# Changing a minibinder against a bacterial DUF1488 family protein

The target is a bacterial DUF1488 family protein: MKFIDTAVCRELRFSIGCEEDSGRCYLSIPVSNRLVDYEKYYLITGEMHDAYPANADELQHFAEQCRCRVNDALLLVKPGKDRSGG

The starting binder is: QYFDGELLAKSLLRMKFKDGTSVLLEARLFRLKDGRYRLAIRDLESGEELQMTINKISKRAPSMADIVYSIMINYYDDLVGIEEIKQ

Structure prediction before any mutation:
Amino acid sequence: MKFIDTAVCRELRFSIGCEEDSGRCYLSIPVSNRLVDYEKYYLITGEMHDAYPANADELQHFAEQCRCRVNDALLLVKPGKDRSGG
Amino acid sequence: QYFDGELLAKSLLRMKFKDGTSVLLEARLFRLKDGRYRLAIRDLESGEELQMTINKISKRAPSMADIVYSIMINYYDDLVGIEEIKQ
């Protein structure tokens, strides 16, 4: 699975793109802790992706919800939660 | 799942949750040519795999369980721990 950014919004600290294999669209946010720096990827609709930059306020709100862990059900791949009964 | 990297470590892990359930994972860490890392985490029951690029890992040489815990705690409110499974 390969994530290909179509846009990076540095001011609002998110990226959007589509993953190569399925073409599903995502929004990603940078995450850092004392051990690692990485990105979290959240599923968004094609409409949300294609409307950028006109919908930047909507994507900013979505990204803030992601930072507050409101959208964790939309994490593009998360081992153990939805498939293995964990 | 092809990528150009050298396998650095592989561990079997158990994620433990507040309700007493657990999930078995295979975690593999690769070093990429550009100096970043690739972490591949596979759910052993479903076979489903999460891969992510890690830009930086602490020089304190954390264990695989520590790395995966630091990431998975951001995915789950009810995660209570991750332990390595001896094999």
């Amino acid at each position: 699975m390969k994530f290909i950014d179509t846009a990076v919004c540095r001011e609002l600290r998110f990226s959007i793109g589509c993953e190569e294999d399925s073409g599903r669209c995502y929004l990603s946010i940078p995450v850092s802790n004392r051990l690692v720096d990485y990105e979290k990827y959240y599923l968004i609709t094609g409409e949300m992706h294609d409307a950028y930059p006109a919908n930047a306020d909507e994507l900013q709100h979505f990204a803030e919800q992601c930072r507050c862990r409101v959208n964790d059900a939309l994490l593009l791949v998360k081992p153990g939660k939805d498939r293995s009964g964990g | 799942q092809y990528f150009d990297g050298e396998l650095l470590a592989k561990s079997l892990l158990r994620m433990k949750f507040k309700d007493g359930t657990s999930v078995l994972l295979e975690a593999r860490l690769f070093r990429l040519k550009d100096g970043r890392y690739r972490l591949a985490i596979r759910d052993l029951e479903s076979g489903e795999e999460l891969q992510m690029t890690i830009n930086k890992i602490s020089k304190r040489a954390p264990s695989m369980a520590d790395i995966v815990y630091s990431i998975m705690i951001n995915y789950y409110d009810d995660l209570v721990g991750i332990e390595e499974i001896k094999q």

All structures and binding effects described here are predicted by computation, and none has been measured.

1. With the starting binder as the reference, what does Thr53→His in its fourth strand do? The change is predicted to be harmless but no help, so the reference stays. Threonine only grazes target Asp37, Tyr38 and Glu39, and histidine remains just as marginal beside the last two.

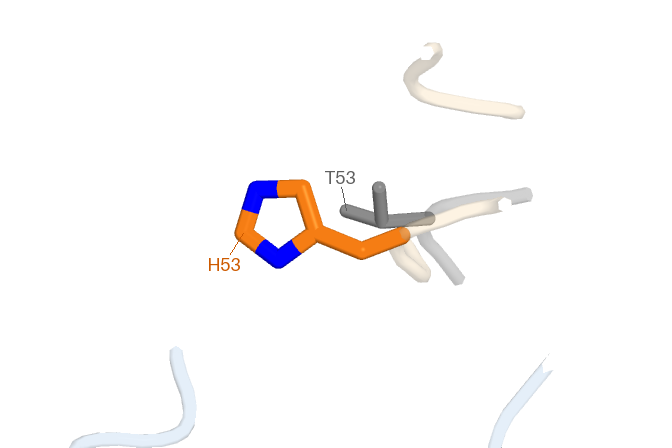
Thr53→His, with the old side chain gray and the new one orange; target residues, blue in close-ups, are too distant to appear here. The close-ups each come from a single predicted structure, whose polar contacts are dashed; the description keeps to bonds found in a majority of the models.

2. Does the loop change Tyr76→Phe matter? Its predicted effect is neutral, and it is not kept. Tyrosine hydrogen-bonds to the backbone of target Pro79 and Lys81. Phenylalanine lacks the hydroxyl, but this mutant cannot be placed reliably, so its contacts are unknown.

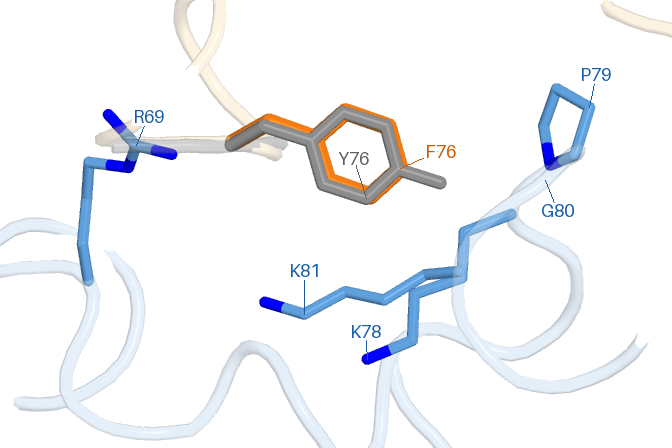
Tyr76→Phe laid onto the reference pose, with target Arg69 and Lys78 through Lys81.

3. What follows from Ser70→Gly in the binder's helix? The modelled interface improves, making this mutant the reference. Glycine keeps the backbone hydrogen bond to target Asn33 but gives up serine's side-chain bond to it and the contact with target Leu35. Some packing is lost elsewhere, while binder Ala61 reaches Leu35, and binder Asn55 and Ser58 gain hydrogen bonds to target Asp37 and Arg34. Removing the side chain may let the partners settle together differently.

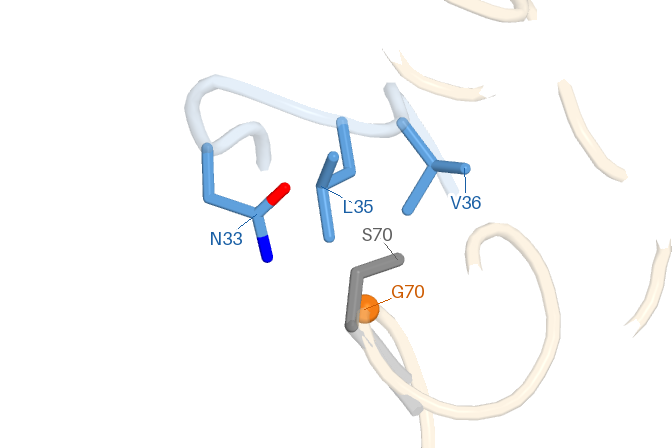
Ser70→Gly with target Asn33, Leu35 and Val36, the old binder laid onto the new pose.

4. How do the loop changes Tyr2→Pro and Arg60→Lys fare together? The modelled interface is about as good as before, and neither is retained. Proline touches target Lys2 as tyrosine does, while lysine preserves a positive charge at the fringe of target Arg34 and Leu35.

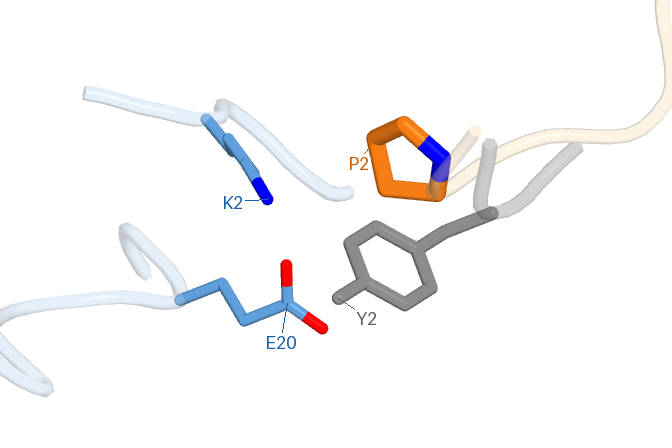
Tyr2→Pro with target Lys2 and Glu20.

5. What about Ile57→Gln in the fourth strand? It is predicted to be harmful and is dropped. Isoleucine only brushes target Leu35, and the mutant's placement is uncertain, so contacts do not explain the result. A branched, hydrophobic residue may help support the binder's own strand.

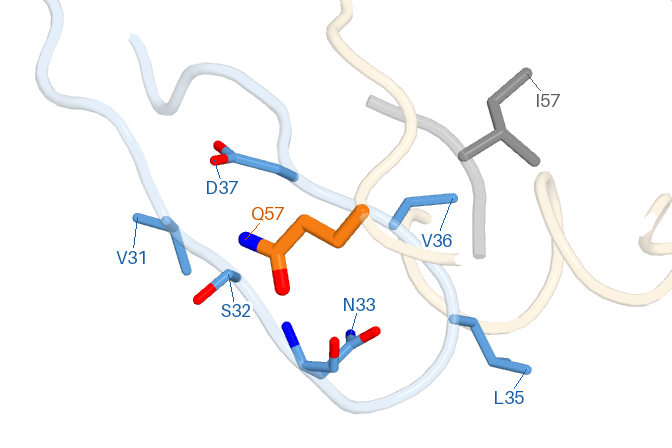
Ile57→Gln laid onto the reference pose, with target Val31 through Asn33 and Leu35 through Asp37.

6. What happens when Tyr2→Met accompanies Asp43→Asn in the third strand? The predicted effect is positive, and both enter the reference. Methionine loses the contact with target Lys2. Where aspartate scarcely reaches target Gly86, asparagine hydrogen-bonds to the backbone of target Arg83 and rests against Ser84. Its amide can donate a hydrogen bond, which plausibly helps, although neither change is tested alone.

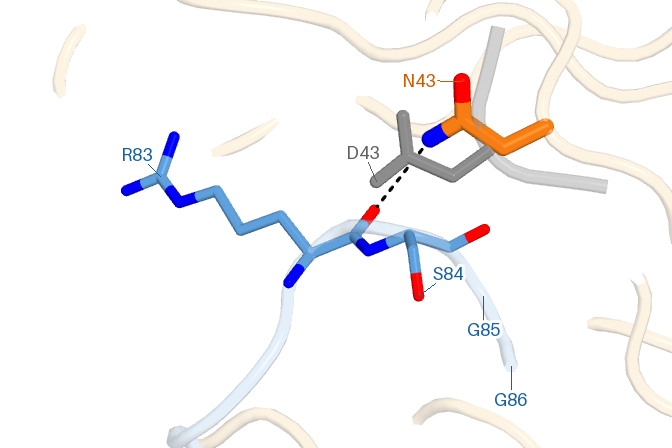
Asp43→Asn with target Arg83 through Gly86.

7. How does the binder respond to the strand changes Arg38→His and Asn55→Phe, plus Tyr69→Phe in the helix? The modelled interface deteriorates sharply, and the reference stands. Histidine loses arginine's hydrogen bond to the backbone of target Phe3. Binder Phe55 keeps its backbone pairing with target Asp37 but cannot make asparagine's side-chain bonds to Asp37, Tyr38 and Glu39. Binder Phe69 largely lets go of target Leu35, and the pose shifts. Lost polar contacts are a likely cause, but no single change can be blamed.

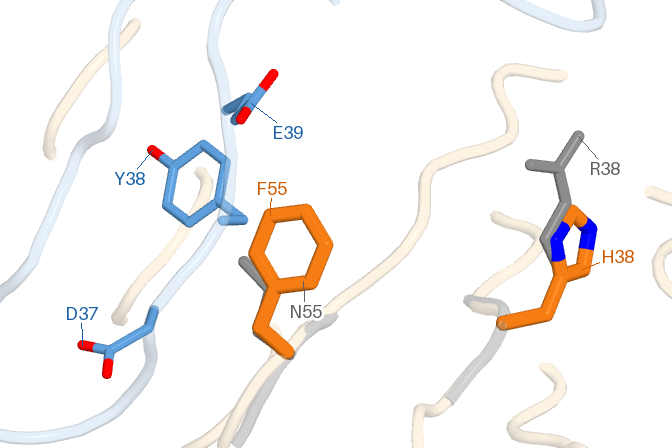
Asn55→Phe and Arg38→His with target Asp37, Tyr38 and Glu39, the old binder laid onto the new pose.

8. What comes of Gln51→Asn in the fourth strand with Gly70→Glu in the helix? The pair is predicted to be very harmful and is discarded. In the reference, binder Gln51 pairs with the backbone of target Met1 and Phe3, and binder Gly70 bonds to target Asn33. The mutant has no dependable placement. Glutamate might crowd the spot where glycine outperforms serine, though the other change could contribute.

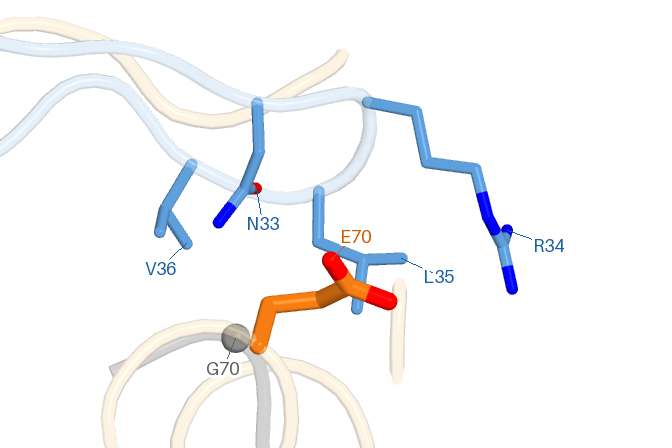
Gly70→Glu laid onto the reference pose, with target Asn33 through Val36.

9. Does Leu50→Ile in the fourth strand make a difference? The predicted effect is negligible, leaving the reference unchanged. Leucine lies against target Phe3 and Gly85, and isoleucine against target Met1, Phe3 and Val77. This looks like an even exchange of hydrophobic contacts.

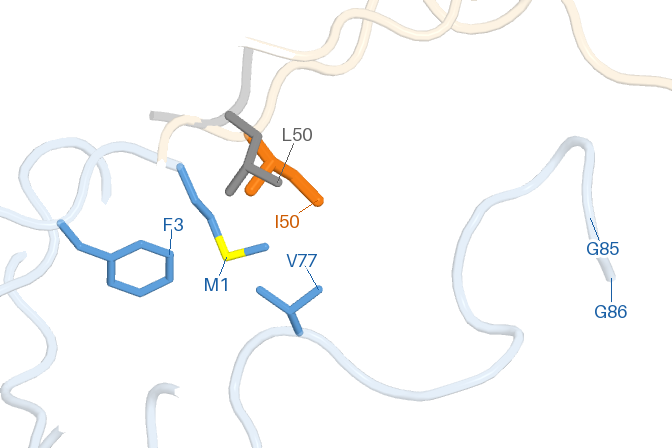
Leu50→Ile with target Met1, Phe3, Val77, Gly85 and Gly86.

10. What if Leu50→Ala is combined with Asn74→Arg in the helix? The predicted effect is strongly negative, and neither is kept. In a shifted pose, alanine meets target Pro79 instead of Phe3 and Gly85. Arginine gains backbone-mediated bonds to target Lys40 and Arg69, but loses asparagine's hydrogen bond to target Tyr38 and brings its positive charge near Lys40. Repulsion and a smaller hydrophobic side chain may both contribute.

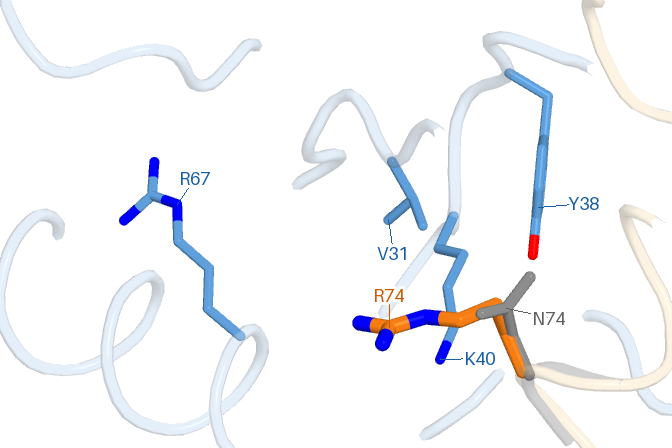
Asn74→Arg with target Val31, Tyr38, Lys40 and Arg67, the old binder laid onto the new pose.

11. What does the charge reversal Glu48→Lys do in the fourth strand? It is predicted to be helpful and joins the reference. Glutamate hydrogen-bonds to target Ser84 but sits near the similarly charged target Asp82. Lysine instead lies against target Gly85, and binder Ser46 and Met72 gain contacts nearby. Relief of repulsion probably outweighs the lost bond.

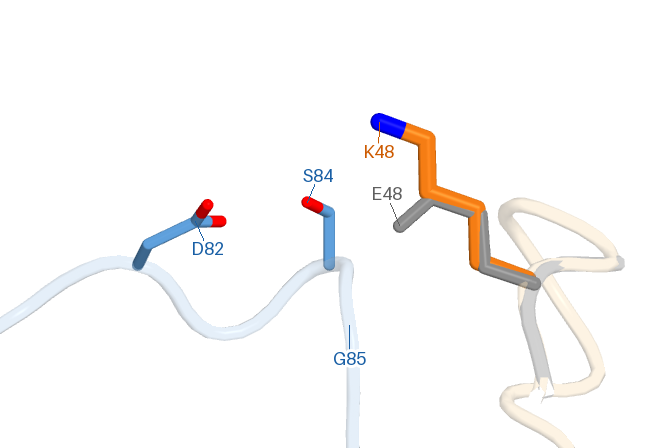
Glu48→Lys with target Asp82, Ser84 and Gly85.

12. How does Phe17→Gln in the first strand fare with the helix changes Asp66→Ala and Ile71→Thr? The modelled interface deteriorates, so the reference holds. Glutamine loses phenylalanine's contact with target Arg83, while binder position 66 stays peripheral to target Leu35. Isoleucine fits against target Val36 and Tyr38, whereas threonine merely skims Val36. Replacing hydrophobic side chains with polar ones at 17, 71 or both is the likely cost.

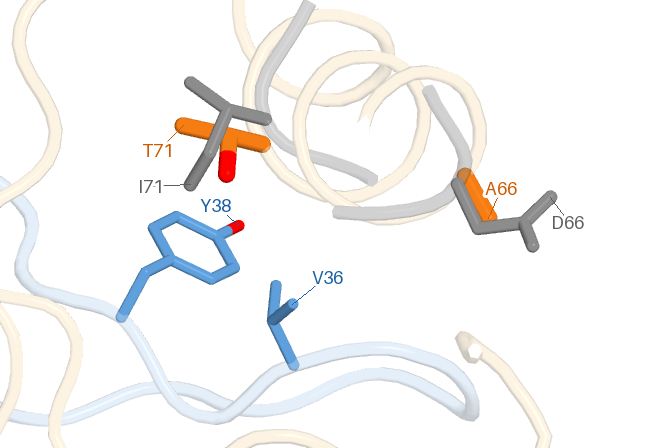
Ile71→Thr and Asp66→Ala with target Val36 and Tyr38.

13. What results from Ser46→Ala in a loop, Glu49→Gln in the fourth strand and Gly70→Tyr? Together they are predicted to be very harmful, and all are dropped. In the reference, these positions hydrogen-bond to target Ser84, Met1 and Asn33, respectively. The mutant's pose is too uncertain to interpret, but alanine lacks serine's hydroxyl, and tyrosine may be too bulky for binder position 70.

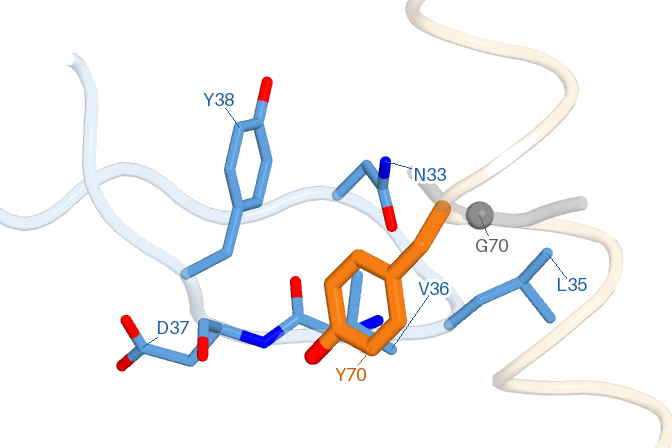
Gly70→Tyr laid onto the reference pose, with target Asn33 and Leu35 through Tyr38.

14. What does Leu50→Ile do alongside Met52→Tyr on the same strand? The modelled interface improves, giving a new reference. Isoleucine meets target Pro79 and Gly86 instead of Phe3, and tyrosine meets target Val77 where methionine touches Tyr41. The binder shifts, losing bonds to target Phe3, Asp5 and Arg83 while its Thr53 pairs with the backbone of target Glu39. Isoleucine alone is neutral in mutant 9, which hints at a role for the broad aromatic ring or the combination, although the reference differs.

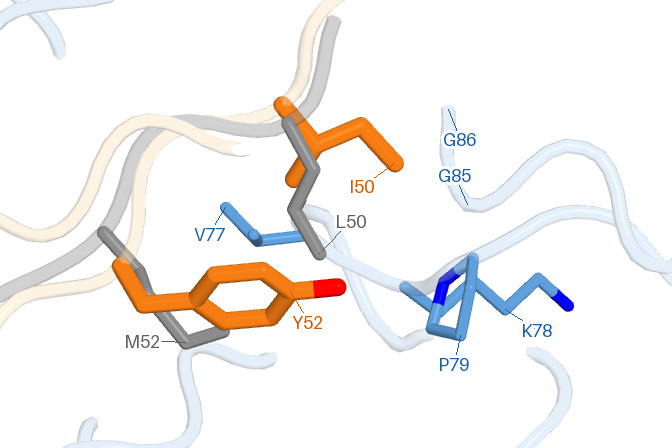
Leu50→Ile and Met52→Tyr with target Val77 through Pro79, Gly85 and Gly86, the old binder laid onto the new pose.

15. How do Gln51→Asp, Asn74→Asp and the loop change Asp77→Pro work out? Their predicted effect is negative, and the reference remains. Binder Asp74 keeps the hydrogen bond to target Tyr38 and adds salt bridges to target Lys40 and Arg69. Before and after, binder position 51 hardly reaches target Val77, and position 77 has no lasting partner. Elsewhere, binder Met72 leaves target Pro79, and binder Tyr75 loses its bond to Tyr38. Proline might distort the neighbouring backbone, but the direct contacts do not explain the decline.

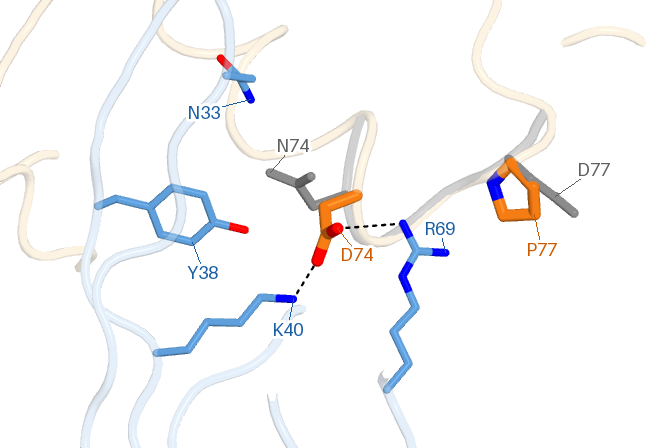
Asn74→Asp and Asp77→Pro with target Asn33, Tyr38, Lys40 and Arg69.

16. What happens when Asn74→Asp comes with the loop changes Ser46→Thr and Tyr76→Asp? The set is predicted to be helpful and is carried forward. Threonine hydrogen-bonds to target Asp82, where serine has no stable contact. Binder Asp74 retains the bonds to target Tyr38 and Arg69 and now nestles against Tyr38. Binder Asp76 trades tyrosine's contacts with target Pro79, Gly80 and Arg83 for a salt bridge to Arg83, which binder Asp19 relinquishes. The new polar pairings may explain the gain, but their shares cannot be separated.

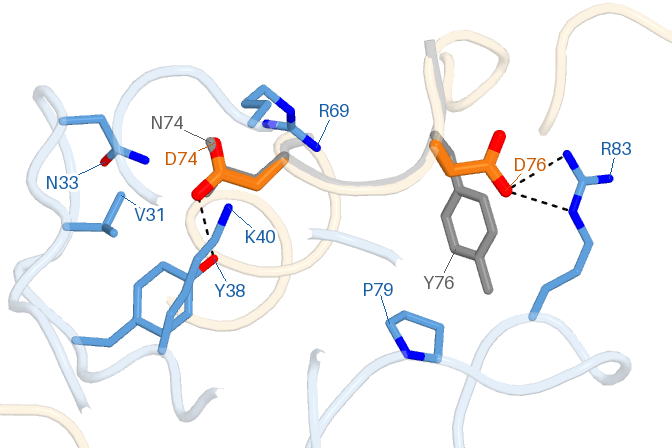
Asn74→Asp and Tyr76→Asp with target residues including Tyr38, Lys40, Arg69, Pro79 and Arg83.

Mutant 16 is the best design overall, with a confidently modelled interface predicted to be far better than the starting one. It carries Tyr2→Met, Asp43→Asn, Ser46→Thr, Glu48→Lys, Leu50→Ile, Met52→Tyr, Ser70→Gly, Asn74→Asp and Tyr76→Asp.

Its sequence is: QMFDGELLAKSLLRMKFKDGTSVLLEARLFRLKDGRYRLAIRNLETGKEIQYTINKISKRAPSMADIVYGIMIDYDDDLVGIEEIKQ

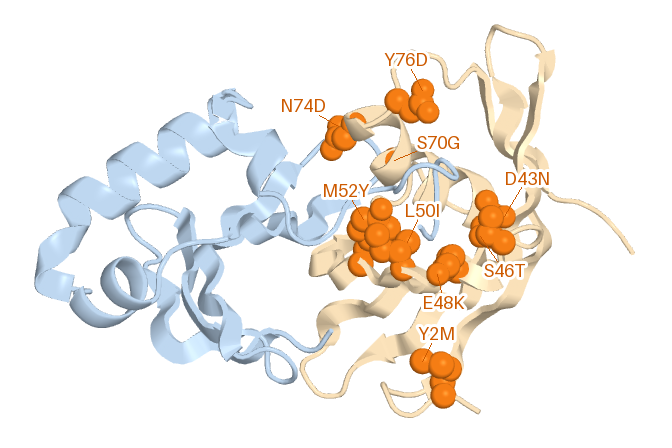
The final complex, with the target pale blue, the binder pale orange and side chains that differ from the start as orange spheres.

Against this target, the predictions favor a binder whose backbone at 53, 55, 56 and 58 pairs with target Leu35, Asp37 and Glu39, with asparagine at 55 adding side-chain hydrogen bonds. They favor hydrophobic or aromatic residues at binder 50, 52, 71, 72 and 75 over target Tyr38 and Val77 through Pro79, and glycine at binder 70 beside target Asn33. Binder 74 suits asparagine or aspartate bonded to target Tyr38. Along the target's tail, Asp82 through Gly86, the preferred binder offers Phe17, Asn43, Thr46, Lys48 and Asp76, though only Lys48 is tested alone.

The predictions disfavor glutamate at binder 48 and glutamine at 57. Less certainly, because these changes come in groups, they also disfavor bulk at 70, phenylalanine at 55, alanine at 50, polar residues at 17 and 71, and a positive charge at 74 beside target Lys40.